Designing a minibinder against a GNAT family N-acetyltransferase

The target is a GNAT family N-acetyltransferase from the Terrabacteria group.

Target sequence: MRHLGPDEWQIFRDVRLAALKESPHAFGSTWEHEQGRTEDEWRNAVVTRTRFVAESDGQAIGMASVGDTGSGRAGSVTSFWVHPRARGKGVGDALLLATVETARAAGYDELLLWVVEDNAHAQKLYDRHGFTRTGATQLVRPGDDRLEYEMSRTL

Starting binder sequence: MPSIEEEIVIKVEAKIEILKNKKFTEDEKYKIMMKVFVEVYKEIDGSSELSEEDKKEIKEVLDDIWNSFKDDFR

Modelled complex:
């Protein structure tokens, strides 16, 4: 796992677009929307949160991000994805541990995330890392009837 | 007189501008605007003045506004 620096916006763009194309139903955003981002927008995006990538043979095969919810007391995990060829090999566990360690080092009291209701694989991963459902739900996006569930853990 | 579409878009954009000037967390802003957009989608669906094509077109505009709004929280 490694943090992406400001000059690595292209690595973040490439893995983010790959995730949106491969798993369009797991994200509130779309490949079509994000493909149109400018270089300046991607350079900003790579630094607005702590961005991790998992790499194999020089290729990004997964990502995760962590940042402030705006409360100062809770962090959130966003942009969580593992390439299908890398699933079942501990990459998701390693990415999630990196976000937990970063959130703990930042002094947050808890770590939150949202997971789409039909993503049982991700929900099981989060469960084994100490996340539990808070009971909160929301739409994945307006105009969509899919729900996502909030999960949290203490830090 | 602005059209129904124009009134809806102006209303949504005005609420986004108001939220930029408020001290809410990212989650709070997200939830507030989700509620606003859901209400607006219901208003569009319930309109007797809009064709099905017009409803689709307005929703596409609203989708673009939503995507731009949420980019501030990524």
């Amino acid at each position: 796992m490694r943090h992406l620096g400001p000059d690595e916006w292209q690595i973040f763009r490439d893995v983010r677009l790959a995730a949106l194309k491969e798993s369009p139903h797991a994200f509130g955003s779309t490949w079509e929307h994000e493909q149109g981002r400018t270089e300046d927008e991607w350079r900003n995006a790579v630094v607005t949160r702590t961005r991790f990538v998992a790499e194999s043979d020089g290729q990004a095969i997964g990502m995760a991000s962590v940042g402030d919810t705006g409360s100062g007391r809770a962090g959130s995990v966003t942009s969580f994805w593992v390439h299908p060829r890398a699933r079942g090999k501990g990459v998701g566990d390693a990415l999630l541990l990196a976000t937990v360690e970063t959130a703990r080092a930042a002094g947050y009291d808890e770590l939150l995330l949202w997971v789409v209701e039909d993503n049982a694989h991700a929900q099981k991963l989060y469960d084994r890392h100490g996340f539990t459902r808070t009971g909160a739900t929301q739409l994945v996006r307006p105009g969509d009837d899919r729900l996502e569930y909030e999960m949290s853990r203490t830090l | 007189m602005p059209s129904i579409e124009e009134e809806i878009v102006i209303k949504v954009e005005a609420k986004i501008e108001i939220l930029k000037n408020k001290k809410f967390t990212e989650d709070e802003k997200y939830k507030i605007m989700m509620k606003v957009f859901v209400e607006v989608y219901k208003e569009i669906d319930g309109s007797s003045e809009l064709s099905e094509e017009d409803k689709k077109e307005i929703k596409e505009v609203l989708d673009d506004i939503w995507n731009s709004f949420k980019d501030d929280f990524r």

All structures and binding outcomes described here come from computation, and none has been measured.

1. Problem: What happens when D71L puts leucine in place of an aspartate in the binder's third helix? Solution: Predicted binding is about the same. Asp71 makes a hydrogen bond to the target's His33 and a salt bridge to its Arg37, but sits near its negatively charged Glu34. Leucine simply rests against Glu34 and Arg37, so lost attraction may balance relieved repulsion. The starting sequence remains the working design.

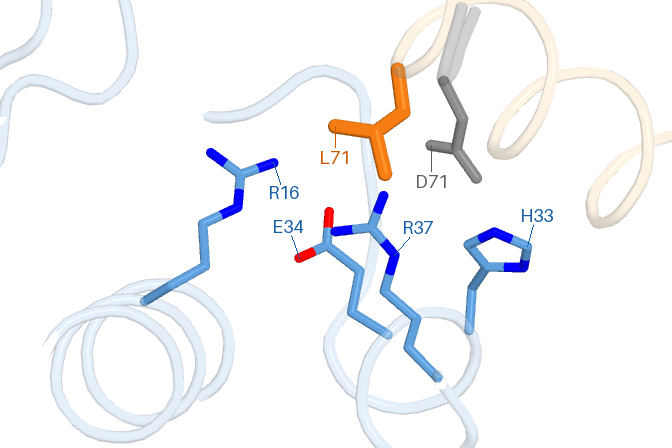
D71L, with the old side chain in gray, the new one in orange, and target residues Arg16, His33, Glu34 and Arg37 in blue. In every panel, a dashed line is a polar contact in that particular model; the discussion ignores those that don't recur across predictions.

2. Problem: How does N67H, one turn earlier in that helix, affect the binder? Solution: The modelled interaction is essentially unchanged. Asn67 lies against target His33 and hydrogen-bonds to target Arg141, whereas histidine only grazes target Ser29. This suggests that the asparagine's contacts contribute little overall. The mutation is not kept.

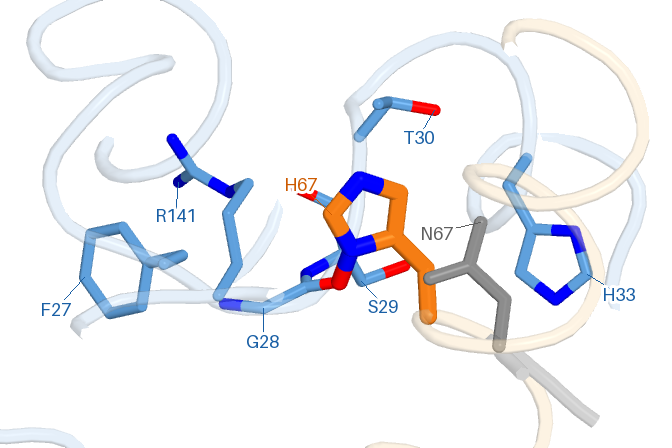
N67H beside target residues Ser29, His33 and Arg141.

3. Problem: What follows from W66Y, which exchanges one aromatic residue for another in the third helix? Solution: The mutant is predicted to bind more weakly. Trp66 sits against target Pro142, and a broad indole ring is generally a good partner for proline. Tyrosine may cover it less well, but the mutant cannot be placed reliably on the target, so this explanation is tentative. Trp66 stays.

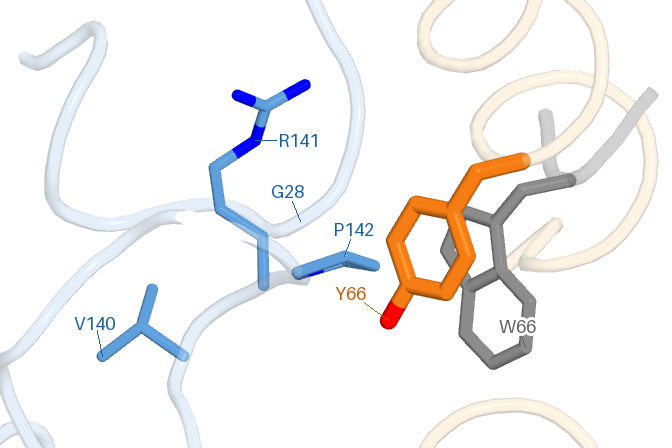
W66Y with target residues Val140, Arg141 and Pro142.

4. Problem: How does the small, branched side chain introduced by D71V fare? Solution: Predicted binding hardly moves. Valine gives up the aspartate's bonds to target His33 and Arg37 and finds no lasting partner. Elsewhere, binder Tyr30 gains hydrogen bonds to the target backbone at Leu139 and Val140, and binder Asp63 pairs with target Arg141, perhaps in compensation. Asp71 is retained.

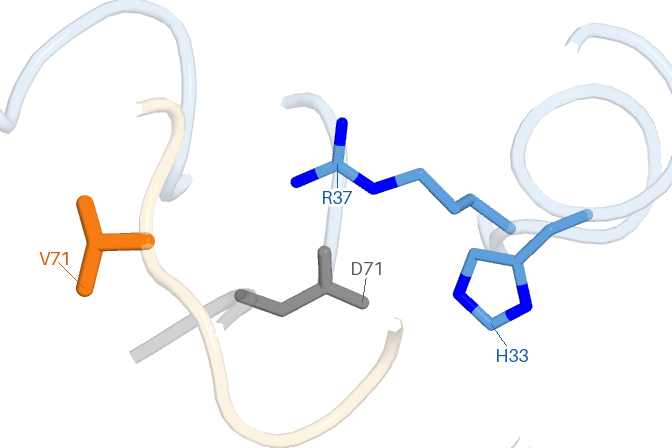
D71V near target residues His33 and Arg37.

5. Problem: What does a large aromatic ring do in the third helix, as in N67Y? Solution: The mutant is expected to bind about as well as the working design. Tyrosine preserves the contact with target His33 and the hydrogen bond to Arg141, and also reaches Ser29 and Thr30. Binder Arg74 gains target partners too, while binder Lys70 leaves Ser29. The added contacts bring no evident benefit, and the mutation is dropped.

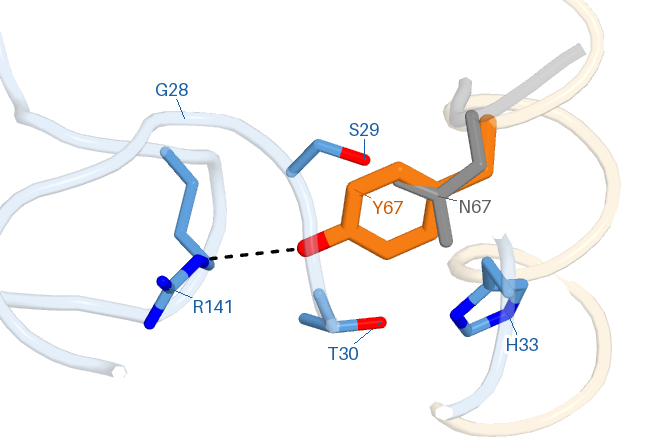
N67Y among target residues Ser29, Thr30, His33 and Arg141.

6. Problem: Does F37Y, which adds a hydroxyl to a ring in the binder's second helix, make a difference? Solution: It leaves predicted binding much as it was. Either ring leans on target Pro142, and the hydroxyl finds no hydrogen-bonding partner on the target, so the shared nonpolar surface probably does the work. Phe37 stays.

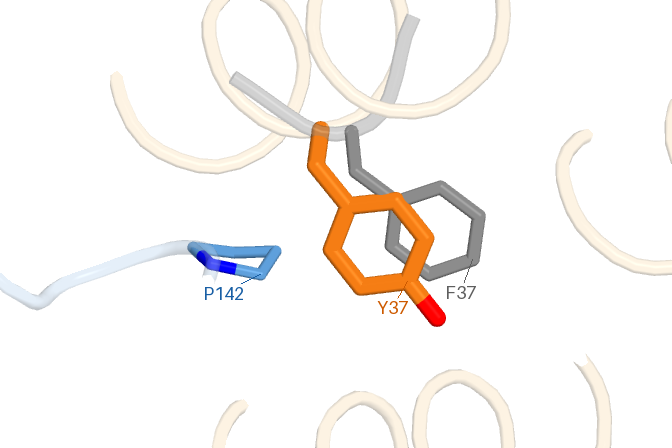
F37Y next to target Pro142.

7. Problem: What is the effect of N67L, which makes this third-helix position aliphatic? Solution: The mutant is predicted to bind more tightly. Leucine gives up the hydrogen bond to target Arg141 and settles against target Ser29 and His33. Binder Trp66 now touches Arg141, and binder Tyr30 bonds to the backbone of target Leu139. Since histidine and tyrosine make no difference here, a compact nonpolar side chain seems to fit best. N67L enters the working design.

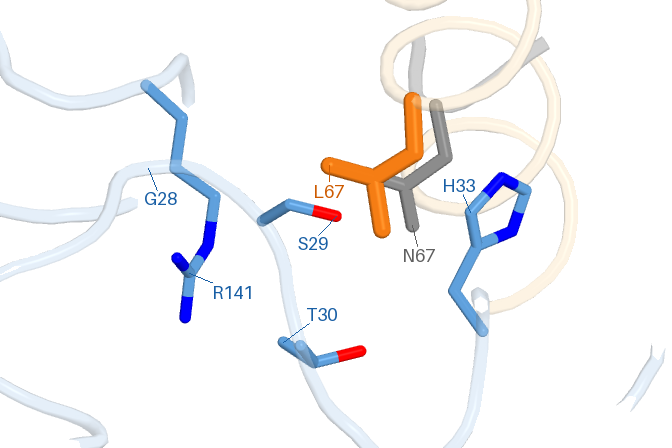
N67L with target residues Ser29, Thr30, His33 and Arg141.

8. Problem: With Leu67 in the binder, how does D71L fare one turn away? Solution: Predicted binding is again about unchanged. Leucine trades the aspartate's polar bonds for contact with target Glu34 and Arg37, just as before, with no sign that the neighboring leucines cooperate. The working design keeps Asp71.

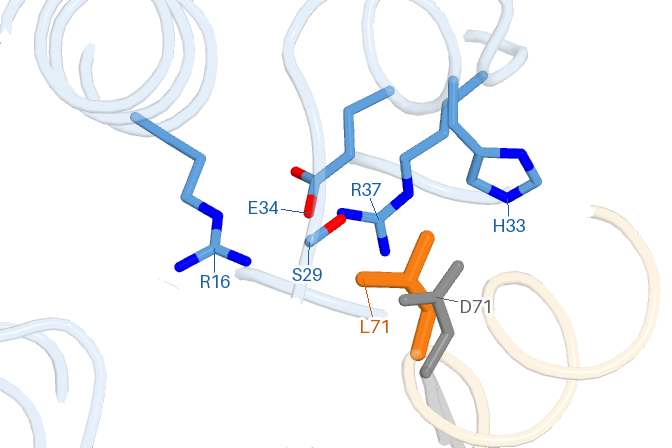
D71L with target residues Ser29, His33, Glu34 and Arg37.

9. Problem: What comes of E43K, a charge reversal in the second helix? Solution: The modelled interaction holds steady. Neither glutamate nor lysine makes lasting contact with the target, which probably explains the indifference to charge. A salt bridge appears between binder Asp63 and target Arg141 without apparent benefit, and E43K is set aside.

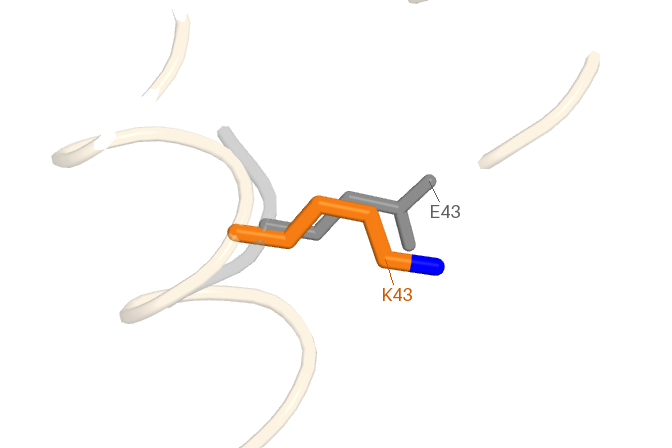
E43K, with no target residue near enough to be drawn.

10. Problem: How does the binder respond to D27H, near the start of its second helix? Solution: The mutant is an equally good predicted binder. Asp27 only brushes target Trp114 and Gln138, while histidine lies against Trp114. Closer contact with that ring appears insufficient by itself, and Asp27 remains.

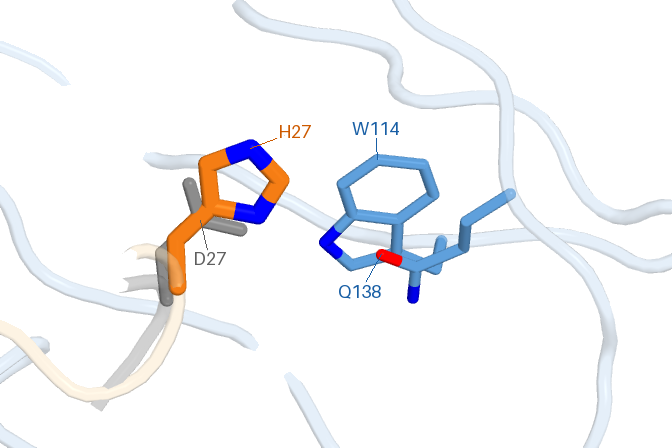
D27H beside target residues Trp114 and Gln138.

11. Problem: What happens when R74Q removes the positive side chain at the binder's C-terminus? Solution: Predicted binding is improved. Arg74 only skims the target's Arg49, Thr78, Trp114 and Gln138, whereas Gln74 uses its backbone to hydrogen-bond with target Arg51. A shorter, neutral residue may let the chain end settle more easily among the target's arginines. R74Q is carried forward.

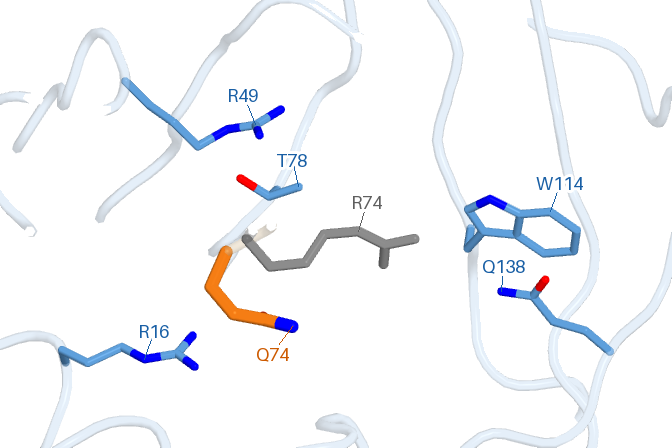
R74Q with target residues Arg16, Arg49, Thr78, Trp114 and Gln138.

12. Problem: What does Y30H, a change to a smaller ring in the second helix, do? Solution: The mutant is expected to be a stronger binder. Tyr30 rests on target Gln138 and bonds to the backbone of Leu139 and Val140. Histidine stays against Gln138 and hydrogen-bonds to it, while binder Asp27 gains close contact and a hydrogen bond with target Trp114. The smaller ring may let this stretch of helix sit more snugly. Y30H joins the working design.

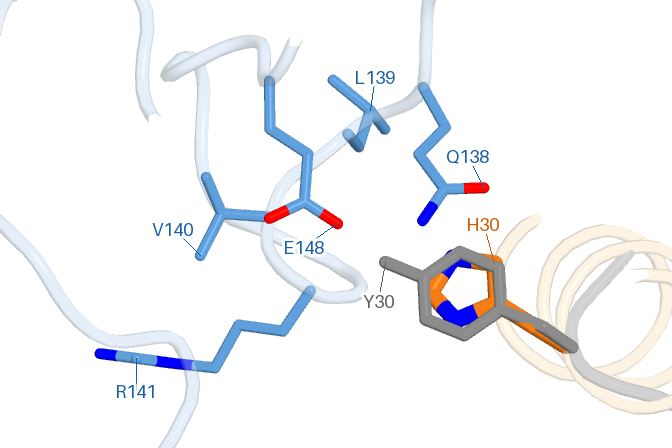
Y30H alongside target residues Gln138, Leu139 and Val140.

13. Problem: How does E26M, at the beginning of the second helix, turn out? Solution: There is no appreciable change in predicted binding. Methionine loses the glutamate's salt bridge to target Arg49 but still lies against target Thr69, with the hydrogen bond between their backbones intact. That bond needs no particular side chain, which may explain the tolerance. Glu26 stays.

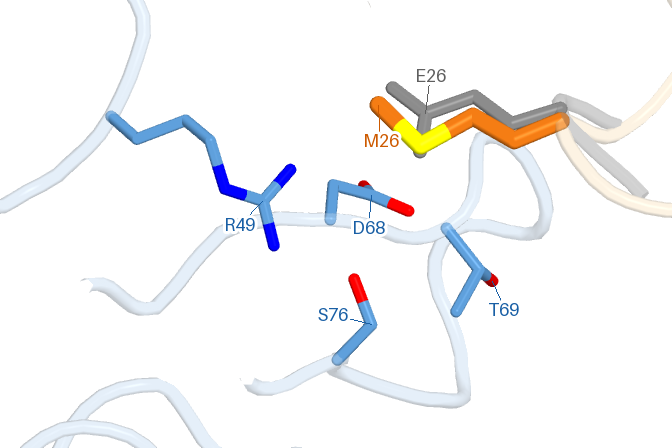
E26M near target residues Arg49, Asp68, Thr69 and Ser76.

14. Problem: What results from combining F37M in the second helix with S68A in the third? Solution: The mutant is predicted to bind about as tightly as the working design. Methionine takes over the phenylalanine's contact with target Pro142, and alanine, like serine, scarcely reaches target His33. Binder Asp64 loses its hydrogen bond to His33. Position 37 may not need an aromatic ring, though F37M is not tested alone. Neither mutation is kept.

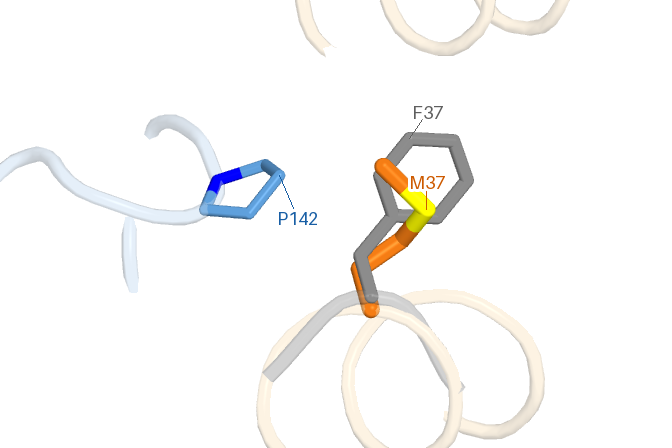
F37M next to target Pro142.

15. Problem: What happens when H30R places a long, positive side chain in the second helix? Solution: The modelled interaction gets weaker. Arginine preserves the histidine's contact and hydrogen bond with target Gln138 and adds a salt bridge to target Glu148. However, binder Gln74 loses the hydrogen bond it makes to target Arg16 in the working design. That loss, or the cost of ordering a flexible side chain, may outweigh the salt bridge. His30 is retained.

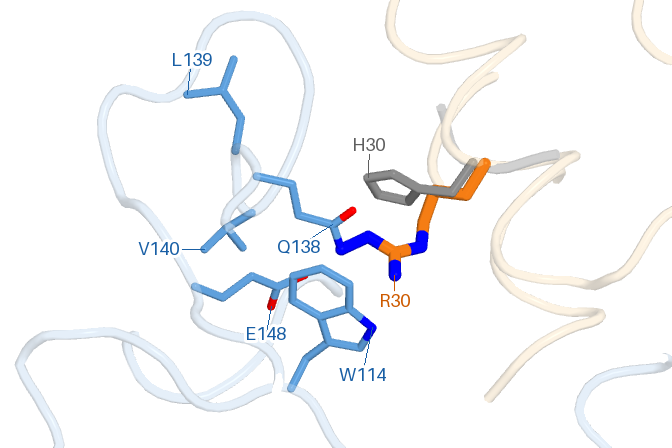
H30R with target residues Trp114, Gln138 and Glu148.

16. Problem: How does H30R fare together with D71F in the third helix? Solution: This mutant is a poorer predicted binder. Phenylalanine replaces the aspartate's polar bonds with contact across the target's Glu34, Arg37, Glu41, Trp42 and Ala45. Arg30 still bonds to target Gln138, but binder Asp27 lets go of target Trp114, and binder Gln74 of target Arg16. H30R is unfavorable alone and may account for the result, leaving the role of D71F uncertain. Both are discarded.

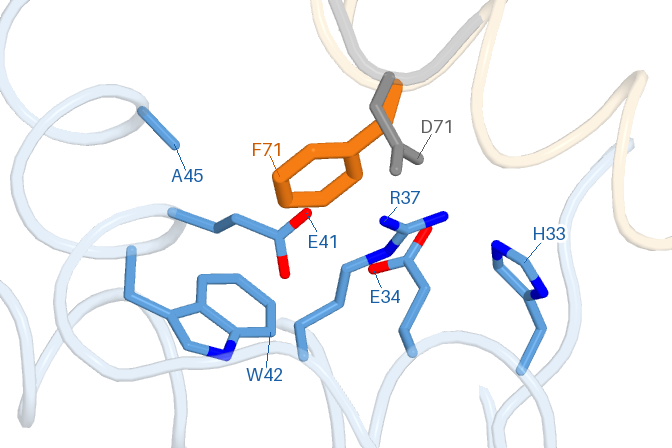
D71F among target residues Glu34, Arg37, Glu41, Trp42 and Ala45.

17. Problem: What is the joint effect of D27N and Y41R, both in the second helix? Solution: The modelled interaction gets stronger. Asn27 keeps the aspartate's contact and hydrogen bond with target Trp114, and its neutral amide now bonds to target Glu150, where like charges previously sat close together. Arg41 still touches target Pro142 but lacks the tyrosine's contact with Gly143. Relief of repulsion is a plausible cause, although neither mutation is tested separately. Both pass into the working design.

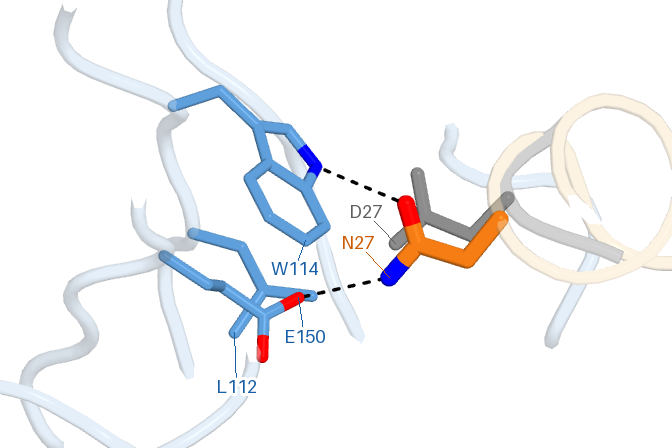
D27N with target residues Leu112, Trp114 and Glu150.

18. Problem: What do V9I in the first helix and D71Q in the third do together? Solution: Predicted binding stays about level. Neither valine nor isoleucine at position 9 has a persistent target contact. Glutamine lies against target Arg37, giving up the salt bridge and the bond to target His33 while removing the negative charge near target Glu34. These effects may cancel, and neither mutation is adopted.

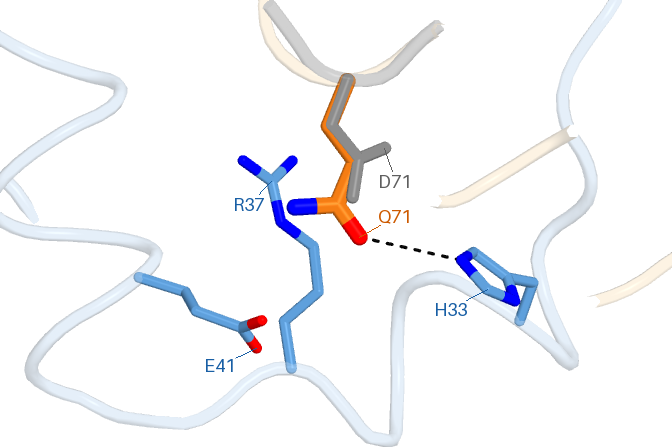
D71Q near target residues His33, Arg37 and Glu41.

The best design overall carries D27N, Y30H, Y41R, N67L and R74Q. It is predicted to bind far more tightly than the starting binder, and its interface is modelled with confidence.

Final binder sequence: MPSIEEEIVIKVEAKIEILKNKKFTENEKHKIMMKVFVEVRKEIDGSSELSEEDKKEIKEVLDDIWLSFKDDFQ

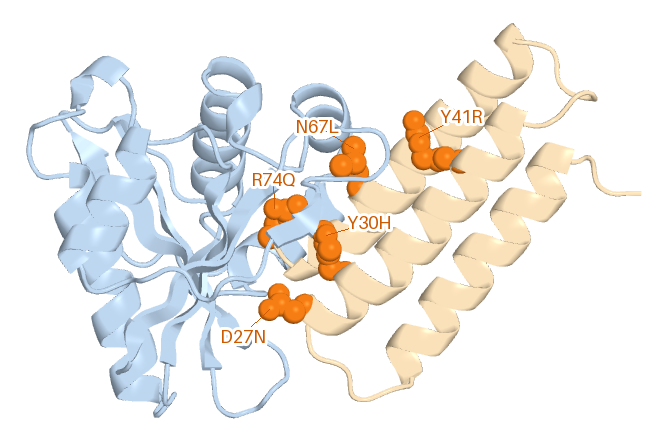
The final complex, with the target in pale blue, the binder in pale orange, and side chains that differ from the start as orange spheres.

The predictions favor a binder that surrounds target Pro142 with nonpolar surface, supplied here by Met34, Phe37, Trp66 and, presumably, the hydrocarbon part of Arg41. Binder position 66 prefers tryptophan to tyrosine, while position 37 tolerates other sizeable hydrophobic residues. At position 67, facing target His33, leucine is favored over asparagine or the rings tried.

Early in the second helix, the predictions favor modest polar side chains: Asn27, tested only with Arg41, toward target Trp114 and Glu150, and His30 toward target Gln138 and the Leu139 backbone. Binder position 26 holds target Thr69 through its backbone with either glutamate or methionine. At the binder's end, neutral Gln74 suits target Arg16 and Arg51.

The choices to avoid for predicted binding are tyrosine at binder position 66 and arginine at 30 or 74. Varying position 71 offers no predicted gain, and an added contact or salt bridge is best judged alongside whatever it displaces elsewhere in the interface.